Client: How does a small binder cover exposed hydrophobic side chains while also satisfying the charges around them? That is the problem at this site on a bacterial VapC family toxin, from a type II toxin-antitoxin system.

Target: MKLLLDTHVFLWAMEGGGRLRPAAIELITDSSNDLFLSVISVWEIGIKTAIGKLRAPGDIEGGMRALGAAPVAMELPHALQAARLPLHHRDPFDRLIVAQAIVEQMPLVTRDHVLASYGVSIIAA

Starting two-helix binder: SSTTEKLAKELKSSLLMLGGAMYFYFQFKEEVKKNGSEEDKEDLKEIEQYLEVSFEMTFDIYKKLQ

Here is the predicted structure of the unmutated complex.
């Protein structure tokens, strides 16, 4: 399966996975699955760290290599999909990541069950 | 060079992210005007901070391509 990790799931996996459910750890470590991280998550980490709302490891690219997570670039269809989302969720990063998951037809690995209201396939972290 | 190609791709992603976030911001701002709680107003200000930093990051990429 192609799995899109949300920002916090990625950070928890980089920390050793202690905060992840065992089923999520199994999916992330299963070599038959392809892991992805949105460039929106990289931006979210950078922005929230800059304003003091997040603490993150300094080497995000190294963490992606260690997990085998490939980047998902932002494309016009993703932006158009995000523009059409109902106002269920107020975090602009989550809205953009969900839009990417919808367009790319990837399950989103997340702890935020509210995101299912957008009709995206979620996997509980 | 590969550096220029990376910067151009990064700029495209940055502009699309900024555009998507700005569109959401204006929709939310209109909703807050109608029925905004104090929590909603704080959320709106937080999003404004994200947009400001995002714009600065986007502009820095643009400057490197000049």
């Amino acid at each position: 399966m192609k799995l899109l990790l949300d920002t916090h799931v990625f950070l928890w996996a980089m920390e050793g996975g202690g905060r992840l459910r065992p089923a999520a750890i199994e999916l992330i470590t299963d070599s038959s699955n392809d892991l992805f991280l949105s460039v929106i998550s990289v931006w979210e980490i950078g922005i929230k760290t800059a304003i003091g709302k997040l603490r993150a490891p300094g080497d995000i690219e190294g963490g992606m290599r260690a997990l085998g997570a490939a980047p998902v670039a932002m494309e016009l269809p993703h932006a158009l999909q995000a523009a059409r989302l109902p106002l269920h969720h107020r975090d602009p990063f989550d809205r953009l990541i969900v839009a990417q998951a919808i367009v790319e037809q990837m399950p989103l690995v997340t702890r935020d069950h509210v995101l299912a209201s957008y009709g995206v396939s979620i996997i509980a972290a | 060079s590969s550096t220029t190609e990376k910067l151009a791709k990064e700029l495209k992603s940055s502009l699309l992210m900024l555009g998507g976030a700005m569109y959401f911001y204006f929709q939310f701002k209109e909703e807050v005007k109608k029925n905004g709680s104090e929590e909603d107003k704080e959320d709106l200000k937080e999003i404004e901070q994200y947009l400001e930093v995002s714009f600065e990051m986007t502009f820095d990429i643009y400057k490197k391509l000049q």

Consultant: Every structure and effect on binding here is computed, not measured. Each mutant is made from, and compared with, the best design so far: the baseline.

Client: What about Y23→L, F24→H and Y50→E in the binder?

Consultant: That is a far poorer predicted binder, with no reliable pose. Originally, Y23 meets target A83, F24 lies against target L87, R90, P92 and R95, and Y50 covers a patch including target I47, I51 and F93. Losing hydrophobic coverage probably hurts, though no single replacement can be blamed.

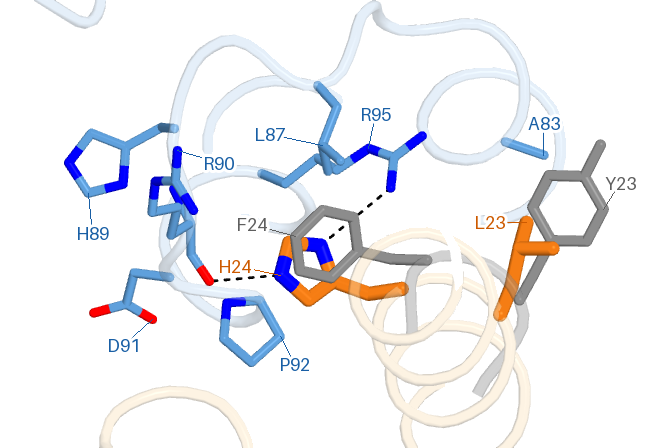
F24→H and Y23→L near target A83, L87 and P92, with old side chains gray, new ones orange and target residues blue. Here and below, any dashes link polar atoms that lie close in one sampled model; some don't hold up in repeat predictions, and the text doesn't count them.

Client: And F24→M, I47→V and V53→Q?

Consultant: Again a far poorer predicted binder, its placement uncertain. Binder F24 and I47 normally touch target P92, while V53 meets target I47. Smaller or more polar side chains may loosen this packing.

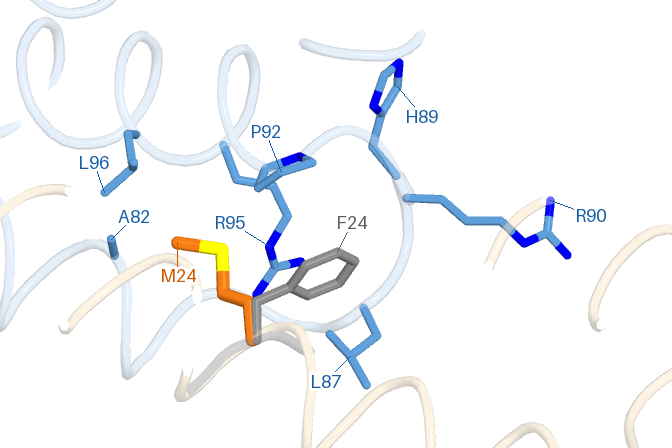
F24→M near target L87, R90, P92 and R95.

Client: Q27→W, D40→E and M57→K?

Consultant: They make a much poorer predicted binder. In the baseline, Q27 grazes the target, D40 forms a salt bridge with target R90, and M57 covers target W43 and I47. Lysine's charge may suit that greasy patch badly, but there is no dependable pose to check.

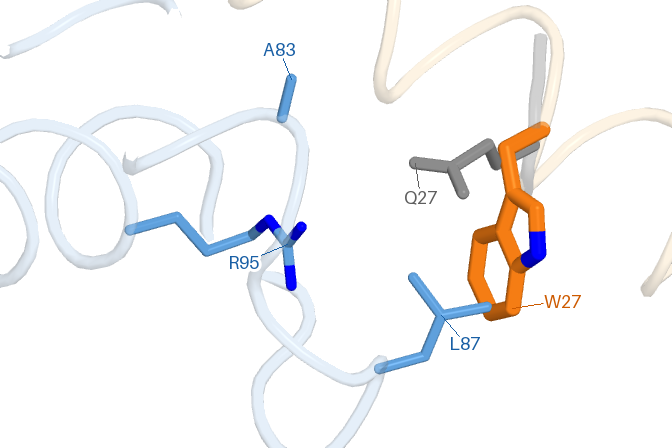
Q27→W, laid onto the baseline's pose, near target A83, L87 and R95.

Client: What does F24→Y do alone?

Consultant: It gives a poorer predicted binder. Tyrosine keeps phenylalanine's partners and adds hydrogen bonds to the target backbone at H89 and R90. Perhaps those don't repay the cost of stripping water from its hydroxyl.

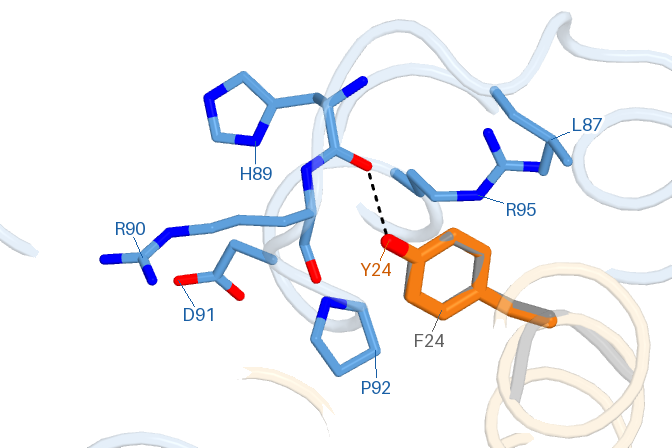
F24→Y near target H89, R90 and P92.

Client: V53→M and I61→Q, on the second helix?

Consultant: This mutant is a poorer predicted binder too. Position 53 still meets target I47, position 61 still skims target W43, and binder S54 gains contact with that tryptophan. The contacts don't explain the decline.

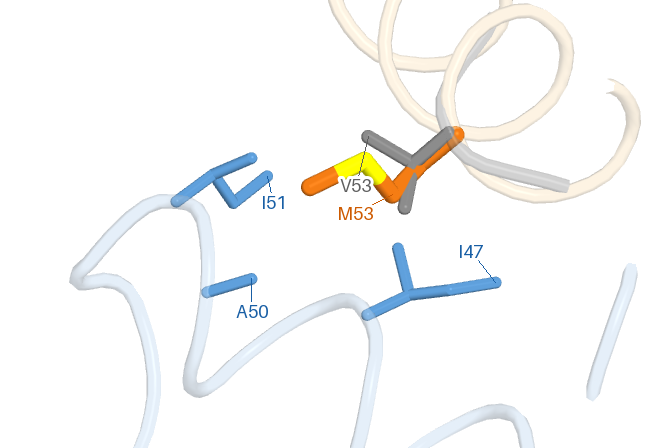
V53→M near target I47, A50 and I51.

Client: M17→T, on the first helix?

Consultant: A far poorer predicted binder results. Methionine reaches target I40 and W43, whereas the shorter, more polar threonine keeps only I40, probably leaving the tryptophan less covered.

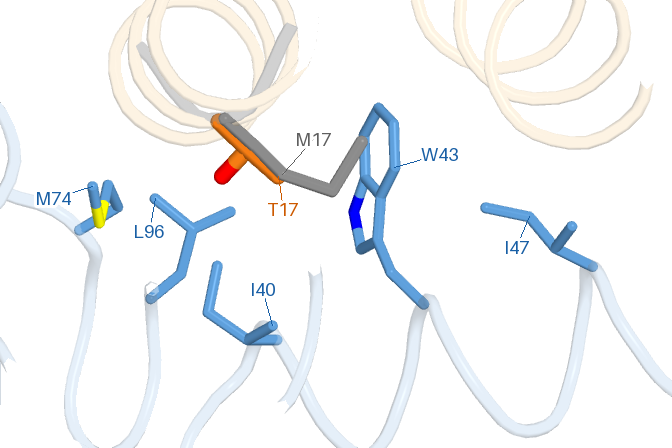
M17→T near target I40 and W43.

Client: And M17→I?

Consultant: That is a better predicted binder and becomes the baseline. Isoleucine retains target I40 and W43 and adds V39 and M74. It branches like threonine but is larger and entirely nonpolar, which seems to fit this hydrophobic patch.

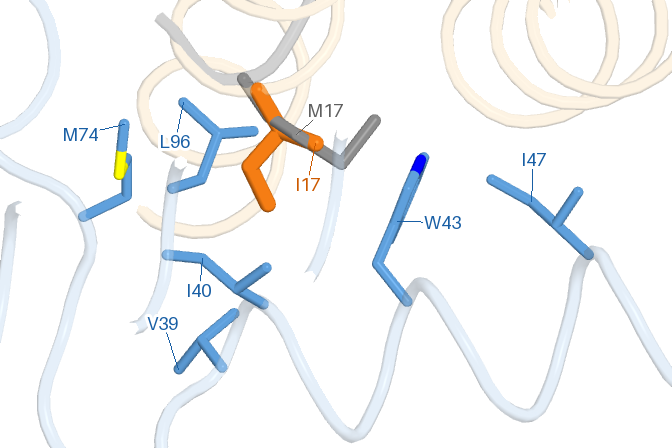
M17→I near target V39, I40, W43 and M74.

Client: T58→N, on the second helix?

Consultant: The mutant is a poorer predicted binder. Either residue only brushes target W43, and binder S13 gains a hydrogen bond to target M74's backbone, so the cause is unclear.

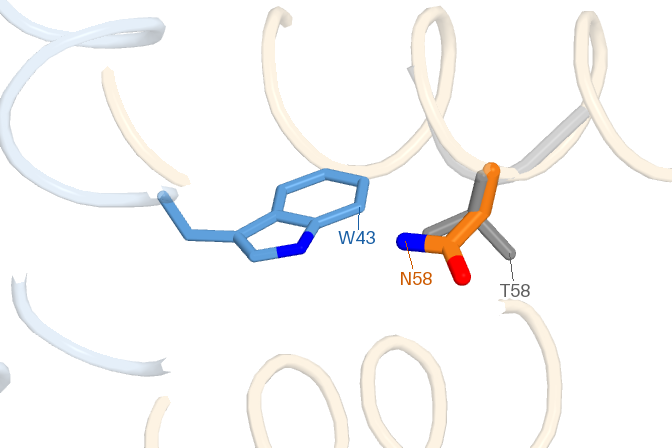
T58→N beside target W43.

Client: How about L16→W, F24→I and D40→N?

Consultant: Together they yield a far poorer predicted binder that cannot be placed reliably. Baseline L16 rests on target M74, E75 and L76, which tryptophan might crowd. The F24 ring also goes, as does the charge pairing D40 with target R90.

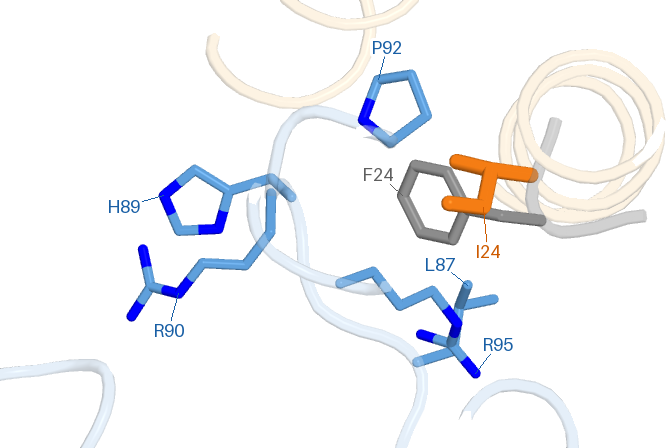
F24→I near target L87, R90, P92 and R95.

Client: F28→I with Q49→S?

Consultant: A much poorer predicted binder. Position 28 keeps target R90 and adds L87, while position 49 stays marginal to target I51. Nothing in those contacts accounts for so large a drop.

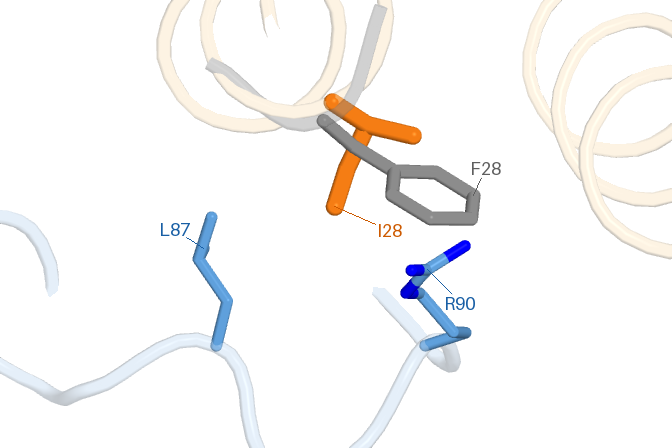
F28→I near target L87 and R90.

Client: S13→D with Y23→A?

Consultant: Predicted binding is about unchanged. Where serine hardly engages, D13 sits against target V39 and M74, and both it and binder K12 hydrogen-bond to M74's backbone. Alanine, however, gives up tyrosine's contact with target A83. A gain and a loss may cancel, and the baseline stays.

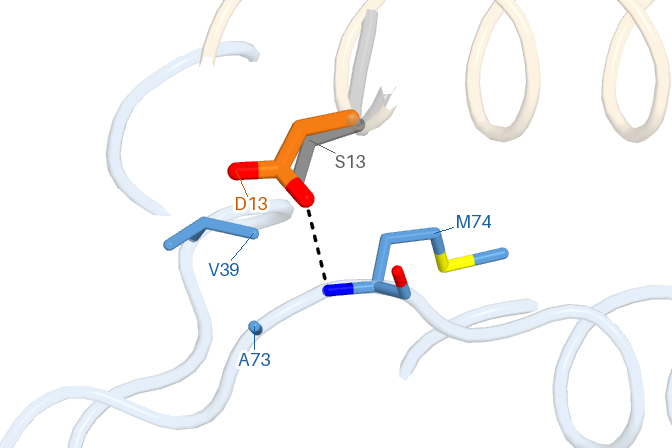
S13→D near target V39, A73 and M74.

Client: S14→G, F28→L and E31→Q, all on the first helix?

Consultant: This is a better predicted binder, so all three carry forward. Glycine largely withdraws from target W43, L28 keeps target R90, and Q31 keeps target L87, while binder I17 loses target V39. The contacts don't reveal why it improves, or which replacement matters.

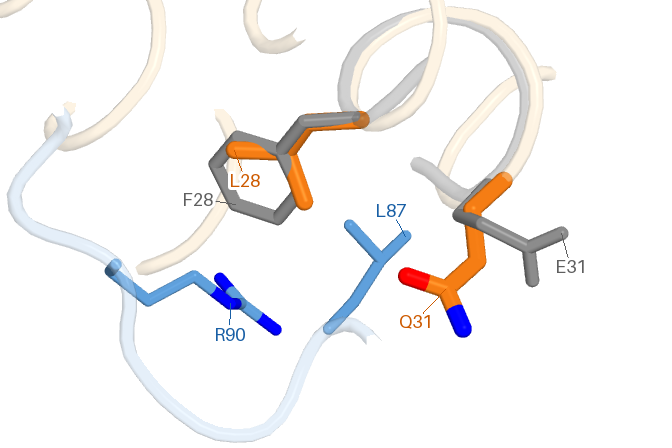
F28→L and E31→Q near target L87 and R90.

Client: What of V53→Y and M57→Y?

Consultant: They produce a far poorer predicted binder. Both keep their old partners, with Y53 adding target A50 and I51, and Y57 hydrogen-bonding to target G46's backbone. Yet binder Q31 loses target L87, so the bulky rings may shift how the binder sits.

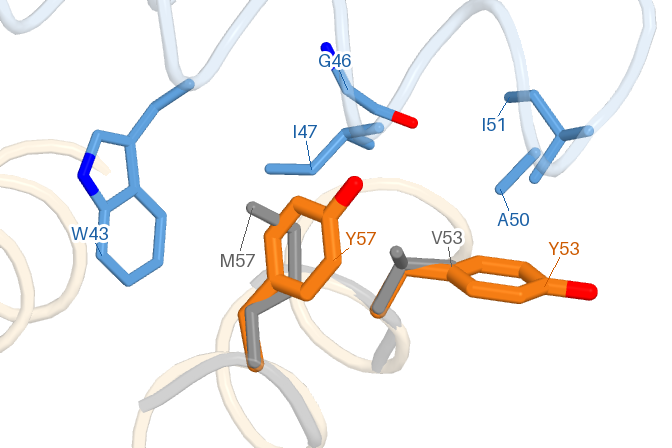
V53→Y and M57→Y near target W43, G46, I47 and I51.

Client: E10→L, E46→L and Y50→R?

Consultant: That combination is a poorer predicted binder. Position 10 stays peripheral, and L46 forfeits the salt bridge to target K53. R50 pairs with target D91 and keeps I47 and F93, but loses K48, I51 and P92. Contacts also shift along the first helix. The gains apparently don't cover the losses.

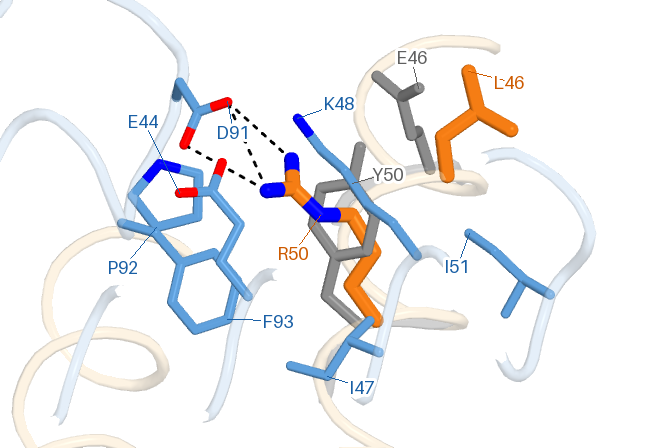
Y50→R and E46→L near target I47, D91 and F93.

Client: I17→Q?

Consultant: Glutamine makes a far poorer predicted binder, without a trustworthy pose. Isoleucine lies among target I40, W43 and M74. Since glutamine is about methionine's length, polarity is the likely problem, consistent with threonine's result.

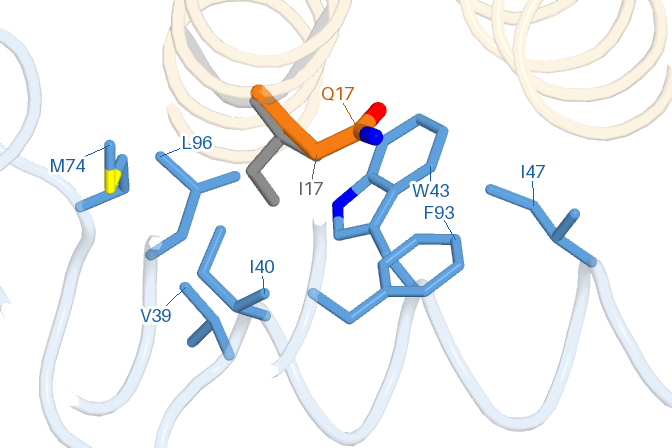
I17→Q near target I40, W43 and M74.

Client: S13→D with A21→I?

Consultant: The pair gives a better predicted binder, and both are kept. D13 again meets target V39 and M74 and hydrogen-bonds to M74's backbone. I21 settles against target P92 and F93, where alanine scarcely reaches. Filling that space plausibly helps, but neither replacement is tested alone.

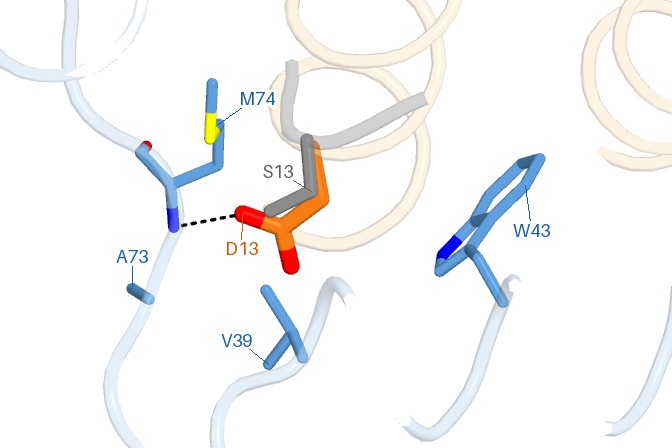
S13→D near target V39, W43 and M74.

Client: Which design is best overall?

Consultant: This latest baseline, a far better predicted binder than the start, with a confidently modelled interface. It carries S13→D, S14→G, M17→I, A21→I, F28→L and E31→Q.

Final sequence: SSTTEKLAKELKDGLLILGGIMYFYFQLKEQVKKNGSEEDKEDLKEIEQYLEVSFEMTFDIYKKLQ

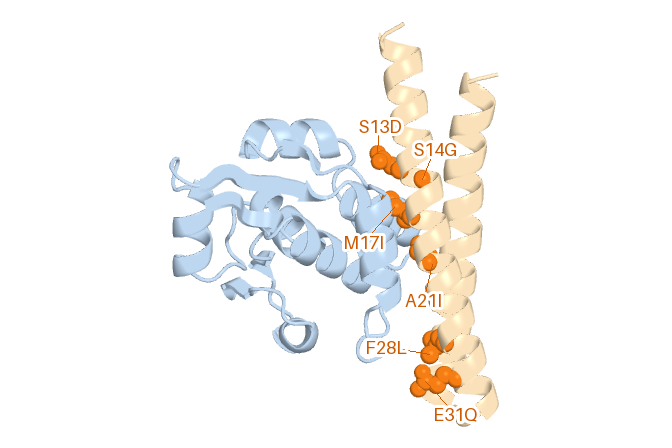
The final complex, with the target pale blue, the binder pale orange and side chains that differ from the start as orange spheres.

Client: So what does this target want from a binder?

Consultant: The predictions favor a closely fitted hydrophobic center. The clearest evidence is for isoleucine at 17, against target I40, W43 and M74, and phenylalanine over tyrosine at 24, beside target P92. Combined replacements more tentatively support nonpolar L16, I21, V53 and M57, and aromatic Y50.

Around that center, the favored design pairs binder D40 and D43 with target R90, binder E46 with target K53, and binder K6 and K12 with target E61 and E75 respectively, while D13 hydrogen-bonds to the target backbone.

The predictions argue against polar residues at 17, replacing F24, charges at 50 or 57, and tyrosines at 53 and 57 together. Extra contacts or hydrogen bonds alone do not assure a better predicted binder.